Biochemist: The target is a response regulatory domain-containing protein from candidate division MSBL1, or possibly one domain of it. Its sequence is: MEAVNLRVLLVDDEPDLLKQGEIFLKMENEELEVETTTSGEEAYQMVENEDFDAIISDYILPDMDGIEILEKLREEGDDVTFIIFTGRDSEEMEKKSLESGADKFLKKGRSPKTLYKKIVEEITASTE

The starting design is a 64-residue minibinder: MKIYRARVKYEGRRYLATYDGRVLTLFDLKARRYARLPPSLTRILALALEQYAEPGEVIDIDAN

Backbone model:
């Protein structure tokens, strides 16, 4: 029997943005179990070793960026819900993300509430 | 002047956050004194109050 709570991994190299994301994601859905990391390589290892319902990753990370994590997971046949979000919006970045197998591409740059509300909507739509 | 409030849970303690759009104060409910939390968390709490709270409402924030 699966747990009722959705378990999500939030990946961003700025710790303050991770704390903000934890708070805002839980404000939008208090049932979420949110884990965070600042490292793309650690994120990849966590997904390999644990069950997550969704991964939300910044496009660019200093070690293993979000696209690299996504591509490795998809090459392994892992279809976990994967959302790329970025402070920069370009047609090329969106195209690359979707072609690599991202379920959604979202732009930062709106209020934190608007951003995280949209993320929660995508997570709940994709994992149900 | 509009006042926004939250009950904040952090590291096993509960606070009443009060925010007037410029200054956020935190009152430790058990210790019955004003407290300070890390500046980055304080800024995040103010932002959450701005976006989720309405004047006269008390919202709940889990900051752990």
């Amino acid at each position: 029997m699966e747990a009722v709570n959705l378990r999500v991994l939030l990946v961003d190299d700025e710790p303050d943005l991770l704390k903000q994301g934890e708070i805002f994601l839980k404000m939008e859905n208090e049932e979420l179990e949110v884990e965070t990391t600042t490292s793309g390589e650690e994120a990849y290892q966590m997904v390999e070793n644990e069950d997550f319902d969704a991964i939300i990753s910044d496009y660019i990370l200093p070690d293993m960026d979000g696209i690299e994590i996504l591509e490795k997971l998809r090459e392994e046949g892992d279809d976990v819900t994967f959302i790329i979000f970025t402070g920069r919006d370009s047609e090329e970045m969106e195209k690359k993300s979707l072609e690599s197998g991202a379920d959604k591409f979202l732009k930062k740059g709106r209020s934190p509430k608007t951003l995280y509300k949209k993320i929660v909507e995508e997570i709940t739509a994709s994992t149900e | 002047m509009k006042i926004y409030r939250a009950r904040v849970k952090y590291e096993g303690r509960r606070y009443l956050a009060t925010y007037d759009g410029r200054v956020l104060t935190l009152f430790d409910l058990k210790a019955r004194r004003y407290a300070r939390l890390p500046p980055s968390l304080t800024r995040i709490l103010a932002l959450a109050l701005e976006q989720y709270a309405e004047p006269g409402e008390v919202i709940d924030i889990d900051a752990n």

How does it sit?

Structural biologist: All the structures and binding effects here come from computation, and none from measurement. The binder lays its helix against a mostly helical site. Binder S40 hydrogen-bonds to target D16, while L41, I44, L47 and A48 cover a patch formed by target K19, Q20, I23, F24 and P112. Further along, binder Q51 and Y52 meet target F24, M27, E28, S111 and K113. The binder's last strand and tail reach target K19, K26 and M27.

Biochemist: The first variant changes the binder's helix with L41A and R43H. L41 packs against target K19, and R43 only grazes target D16.

Structural biologist: It is predicted to bind much more weakly, with no reliable pose. Alanine may leave the hydrocarbon part of K19 uncovered, though R43H could contribute too.

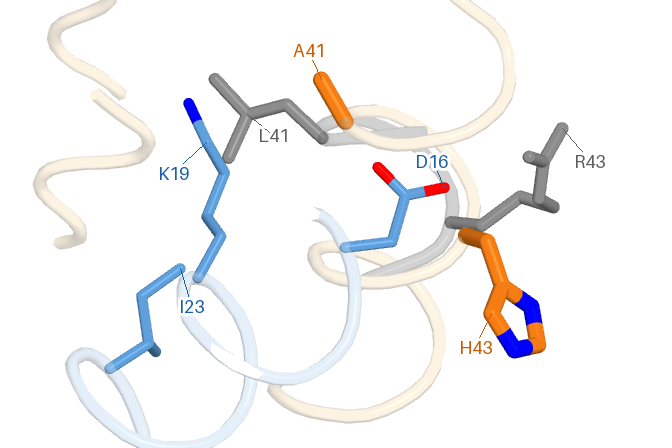
L41A and R43H near target D16, K19 and I23, with old side chains in gray, new ones in orange and target residues in blue. Each close-up shows one of several predicted models, with close polar atoms joined by dashes; the text follows the consensus of the predictions, so the two can differ.

Biochemist: What about I44V with L47I? I44 rests on target K19, Q20 and I23, and L47 on target F24 and P112.

Structural biologist: Predicted affinity decreases, and the placement becomes uncertain. Valine is shorter and isoleucine branches nearer the backbone, so the fit here may depend on shape as well as hydrophobicity.

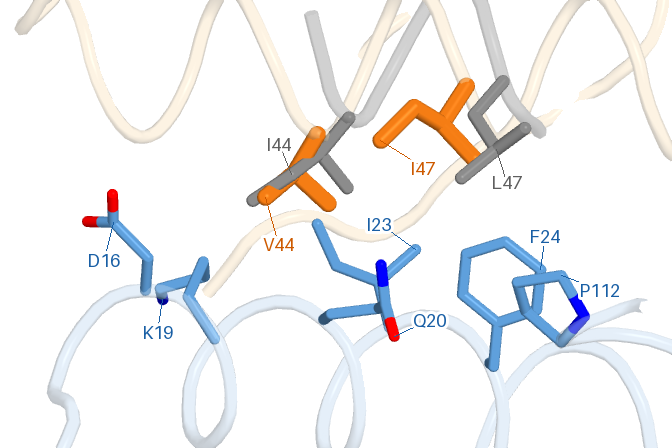
I44V and L47I beside target K19, Q20, I23, F24 and P112.

Biochemist: Next come Q51N and Y52L. Q51 hydrogen-bonds to target S111 and K113. Y52 lies against target F24, M27, E28 and K113, and hydrogen-bonds to E28.

Structural biologist: The modelled interface deteriorates sharply, leaving no dependable pose. Asparagine may fall short of glutamine's partners, and leucine has neither tyrosine's ring nor its hydroxyl.

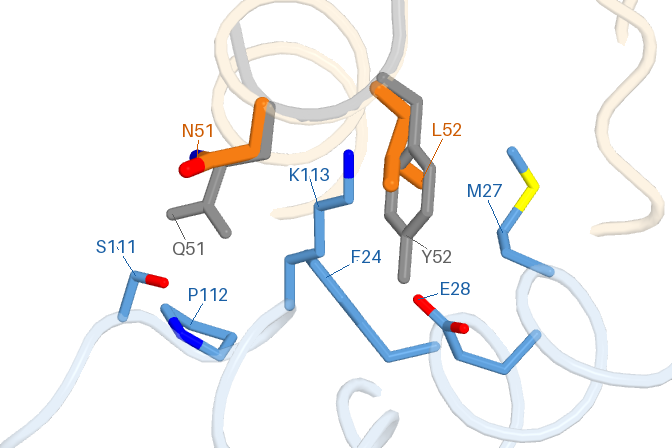
Q51N and Y52L, laid onto the earlier pose, near target F24, E28, S111 and K113.

Biochemist: And Y52V with A63F? Besides that tyrosine, this changes a tail residue whose backbone hydrogen-bonds to target K19.

Structural biologist: The pair is predicted to be very harmful, and no convincing complex forms. Valine probably cannot span the tyrosine's site, and phenylalanine might crowd the tail.

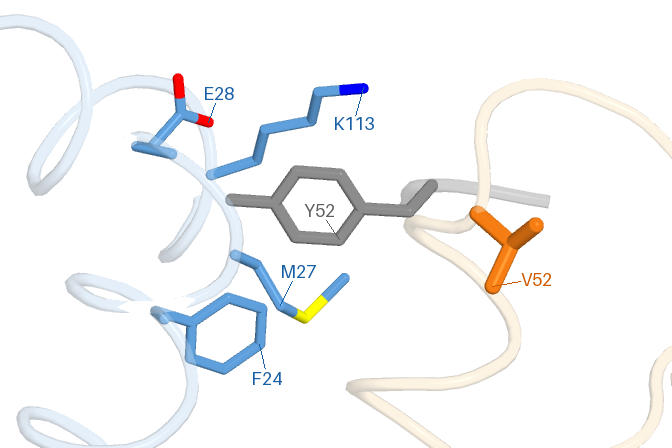
Y52V beside target F24, M27, E28 and K113.

Biochemist: S40F and L41M replace the serine bonded to target D16 and the leucine against target K19.

Structural biologist: This variant is predicted to bind more tightly and becomes the working design. F40 packs against D16 and K19, and M41 keeps the K19 contact, although I44 loses touch with target I23. Broader packing may outweigh the lost hydrogen bond, but the credit belongs to the pair.

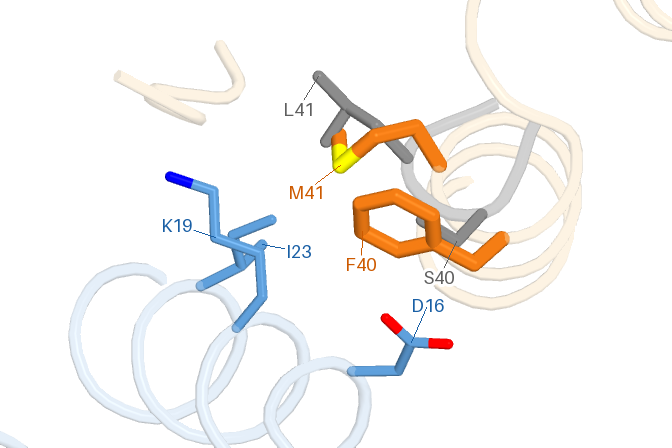
S40F and L41M with target D16, K19 and I23.

Biochemist: From there, what of F40H and I59T? F40 covers target D16 and K19, while I59, on the last strand, just brushes target M27.

Structural biologist: The modelled interaction gets much weaker, without a trustworthy pose. Both changes add polarity, which might cost packing at the interface or within the binder.

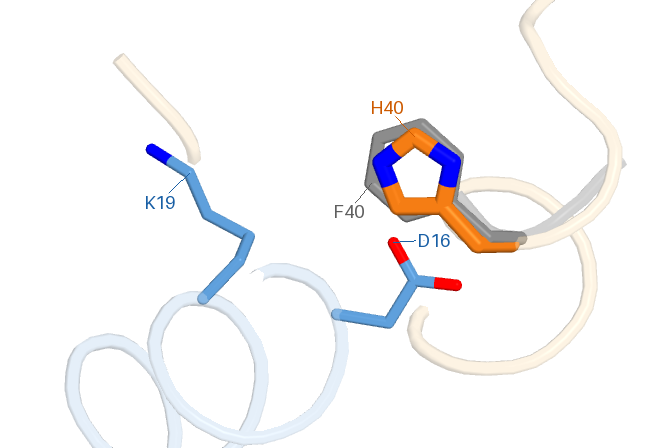
F40H next to target D16 and K19.

Biochemist: F40Y adds a hydroxyl to the ring over target D16 and K19. It comes with Y52L, at the tyrosine bonded to target E28.

Structural biologist: Predicted affinity decreases steeply, and the binder finds no settled position. Y52L also featured in an earlier large loss, so this says little about tyrosine at 40.

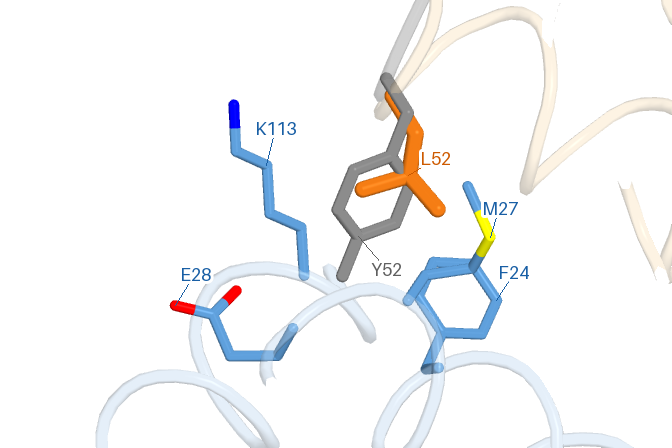
Y52L among target F24, M27, E28 and K113.

Biochemist: How about I44Y and D60L? I44 now touches target K19 and Q20, and D60 skims target M27 from the strand.

Structural biologist: They are predicted to be very harmful, with no credible pose. Tyrosine may be too bulky between the two helices, although the strand change could also matter.

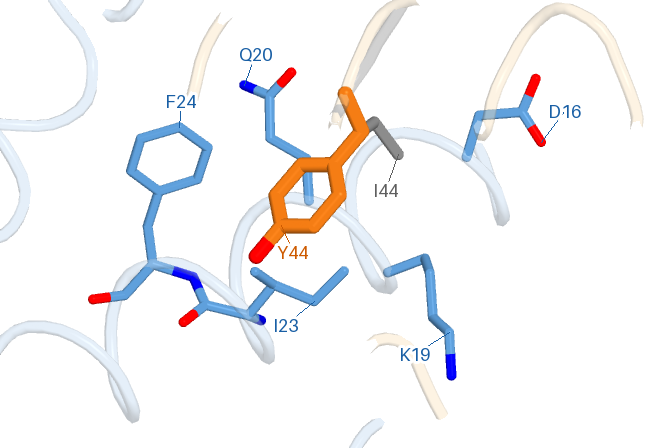
I44Y, laid onto the earlier pose, near target K19, Q20, I23 and F24.

Biochemist: F40H and Y52Q change the ring on target D16 and K19 and the one on target F24 and M27.

Structural biologist: The design is predicted to bind far more weakly and has no clear placement. Glutamine can donate a hydrogen bond, but presumably cannot supply tyrosine's flat packing surface.

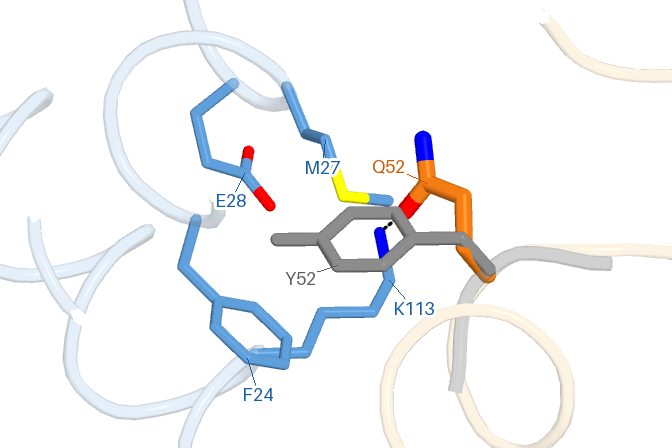
Y52Q facing target F24, M27, E28 and K113.

Biochemist: Q51E and Y52R put charges where the glutamine meets target K113 and the tyrosine meets target E28 and K113.

Structural biologist: The modelled interface deteriorates badly, and no salt bridge can be claimed from so uncertain a pose. The charges look complementary, but glutamate cannot donate hydrogen bonds as glutamine does, and arginine may be repelled by K113.

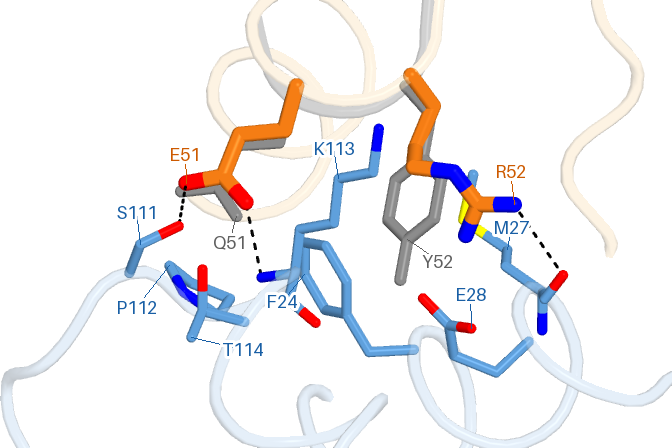
Q51E and Y52R near target F24, E28, S111 and K113.

Biochemist: Then I44L with A48S? I44 sits on target K19 and Q20, and A48 on target F24.

Structural biologist: Predicted affinity decreases greatly, again without a reliable pose. Leucine's different branching may fit poorly, or serine may offer too little nonpolar surface to F24.

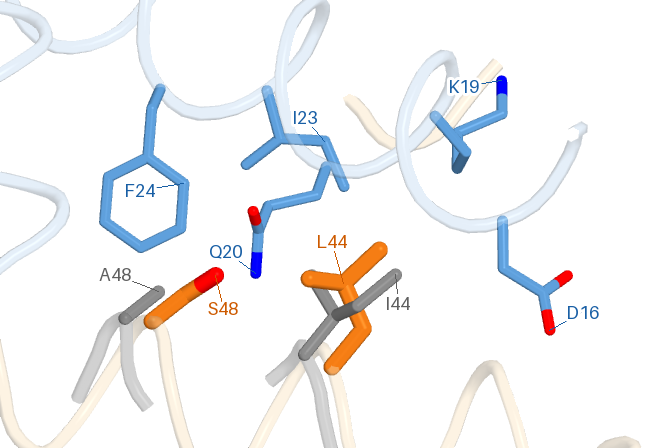
I44L and A48S beside target K19, Q20, I23 and F24.

Biochemist: T42V changes a helix residue with no steady target contact, and A48I enlarges the alanine against target F24.

Structural biologist: The modelled interaction gets stronger, so both enter the working design. I48 reaches target I23, F24 and M27, while V42 stays out of contact. Filling that hydrophobic patch is a plausible reason, though V42 could help indirectly.

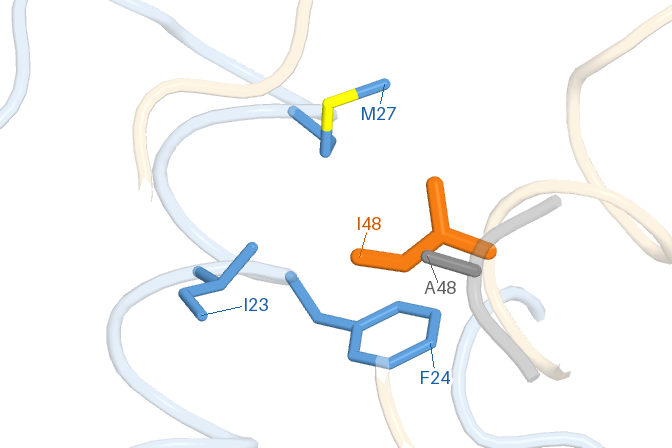
A48I with target I23, F24 and M27.

Biochemist: What happens with F40K and I61Y? F40 lies over target D16 and K19, and the strand's I61 now only grazes target I23.

Structural biologist: The variant is predicted to bind much more weakly, with its position unresolved. Lysine might pair with D16, but it would also approach the positive K19. The tyrosine's share is unknown.

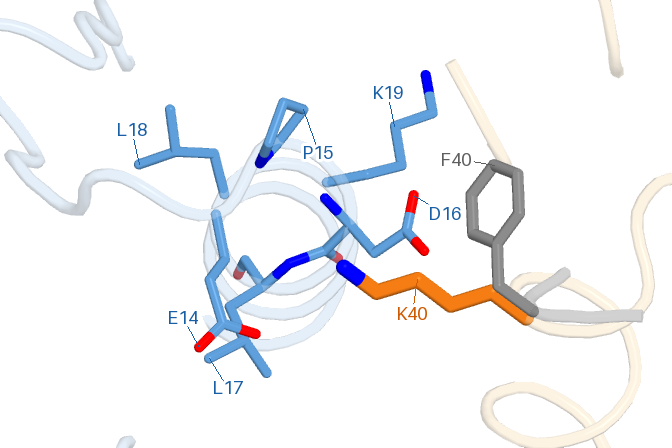
F40K, laid onto the earlier pose, near target D16 and K19.

Biochemist: Y10I and D62Q are both on strands. Y10 lightly touches target K19, and D62 lightly touches target I23.

Structural biologist: Together they are predicted to be harmful. I10 has no steady contact, Q62 still skims I23, and binder A63 loses its backbone hydrogen bond to K19. The tail may have shifted.

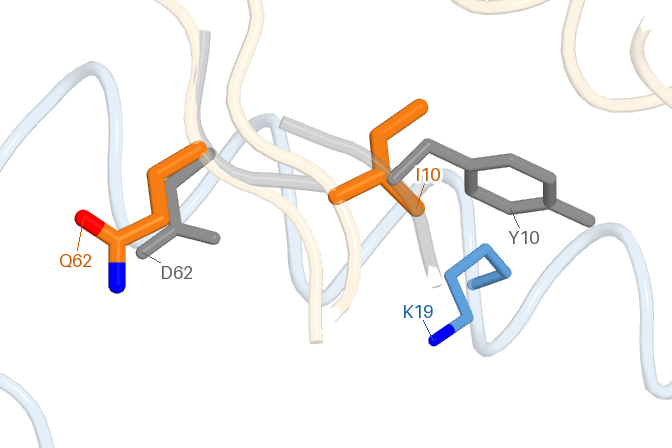
Y10I and D62Q with target K19.

Biochemist: And I48T with N64E? I48 covers target I23, F24 and M27, and the backbone of N64 hydrogen-bonds to target K19.

Structural biologist: They are predicted to be harmless, with affinity about level, and the working design stays. T48 keeps F24 and M27, and E64 keeps the backbone bond. Binder L47 picks up target P112, and D62 forms a salt bridge with target K26. Binder Q51 gains packing on F24 but loses its bond to the target K113 backbone. These shifts may cancel out.

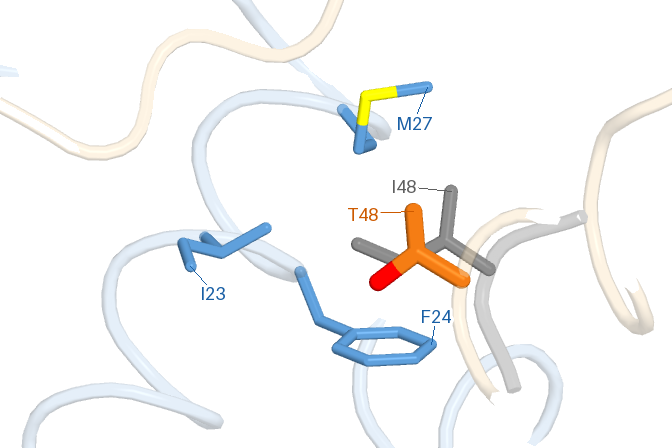
I48T against target I23, F24 and M27.

Biochemist: I44Y returns at the position against target K19 and Q20, this time with Y52F, which removes the hydroxyl from the tyrosine bonded to target E28.

Structural biologist: The modelled interface deteriorates severely, and no pose is convincing. Losing that bond may hurt, but I44Y accompanied a large loss before, so the hydroxyl's value remains open.

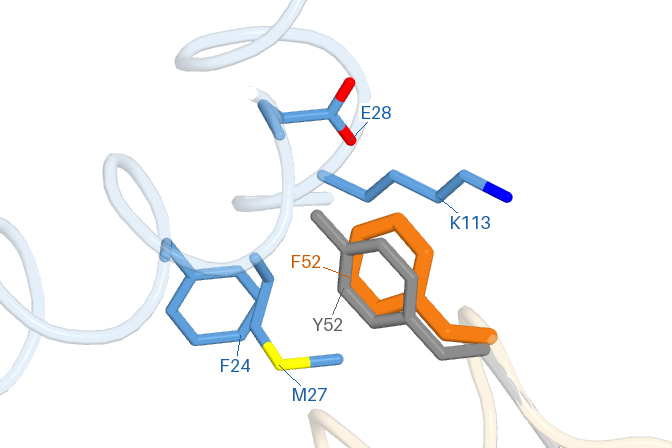
Y52F, laid onto the earlier pose, beside target F24, M27, E28 and K113.

Biochemist: F40M replaces the ring on target D16 and K19, and I59E the isoleucine brushing target M27.

Structural biologist: Predicted affinity decreases a great deal, with no dependable placement. Flexible methionine may pack less well than a ring, or a charge at 59 may unsettle the strand.

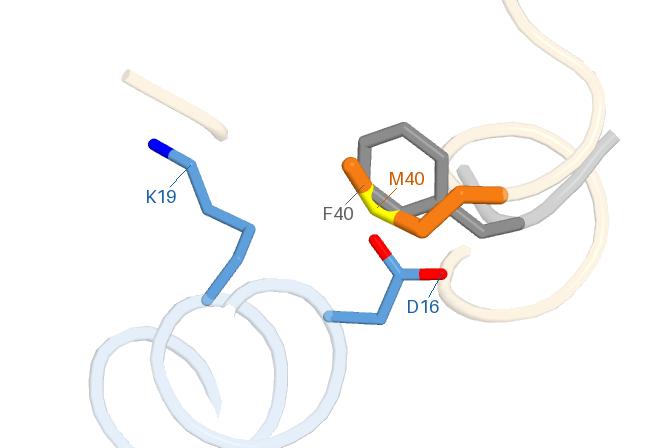
F40M near target D16 and K19.

Biochemist: What about L26V and I48V? Binder L26 is a strand residue without steady target contact, and I48 rests on target I23, F24 and M27.

Structural biologist: This variant is predicted to bind much more tightly and becomes the working design. V48 keeps F24 and M27, I44 regains target I23, and V26 stays off the interface. Valine, shaped like the tolerated threonine but nonpolar, may let the helix settle better. The contacts hardly explain so large a gain, though, and L26V may act through the fold.

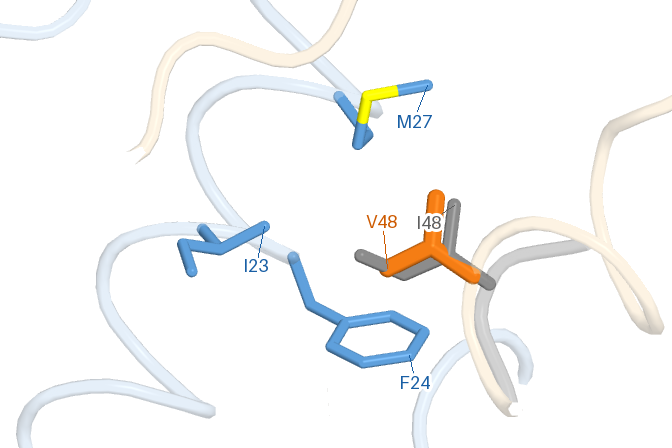
I48V alongside target I23, F24 and M27.

Biochemist: Q51H and I59N change the glutamine that hydrogen-bonds to target S111 and K113, and the isoleucine grazing target M27.

Structural biologist: The modelled interaction gets far weaker. H51 packs on target F24 and K113 and keeps its own backbone bond to K113, but the bonds to S111 and the K113 backbone disappear. N59 makes no steady contact. Histidine probably cannot reproduce glutamine's geometry, though I59N may contribute.

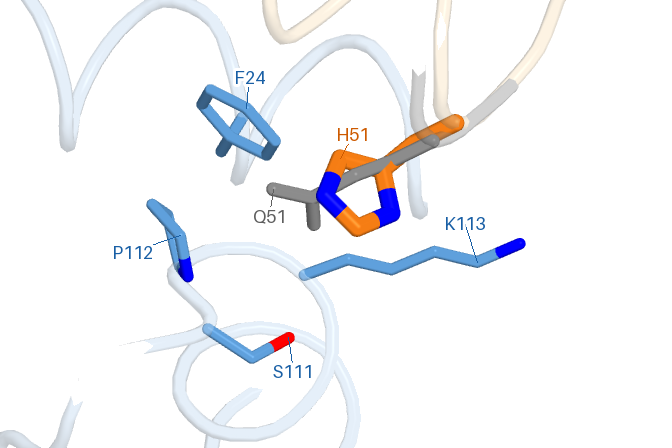
Q51H with target F24, S111, P112 and K113.

Biochemist: Which design comes out best overall?

Structural biologist: The one carrying L26V, S40F, L41M, T42V and A48V. It has a confidently modelled interface and is predicted to bind much more tightly than the start. Its sequence is: MKIYRARVKYEGRRYLATYDGRVLTVFDLKARRYARLPPFMVRILALVLEQYAEPGEVIDIDAN

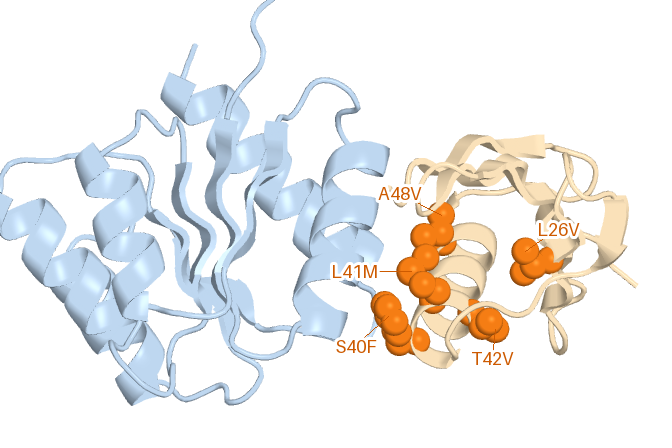
The whole final complex, with the target pale blue, the binder pale orange and side chains that differ from the start as orange spheres.

Biochemist: So what does this target want from a binder?

Structural biologist: The predictions favor a helix with a closely fitted nonpolar face. That means phenylalanine at 40 and methionine at 41 over target D16, K19 and I23, isoleucine at 44 against K19, Q20 and I23, and leucine at 47 on F24. Position 48 suits a compact, branched side chain against target F24 and M27, with valine in the best design.

At the helix's far end, they favor glutamine at 51 for hydrogen bonds to target S111 and K113, and tyrosine at 52 to pack on F24, M27 and K113 while bonding to E28. The backbone of binder residues 63 and 64 holds target K19.

They weigh against replacing I44, Q51 or Y52, exchanging F40 for a polar or flexible residue, shrinking 41 to alanine, or making 59 polar. Since every change came with a partner, these are lessons from combinations, and each single residue's part is an inference.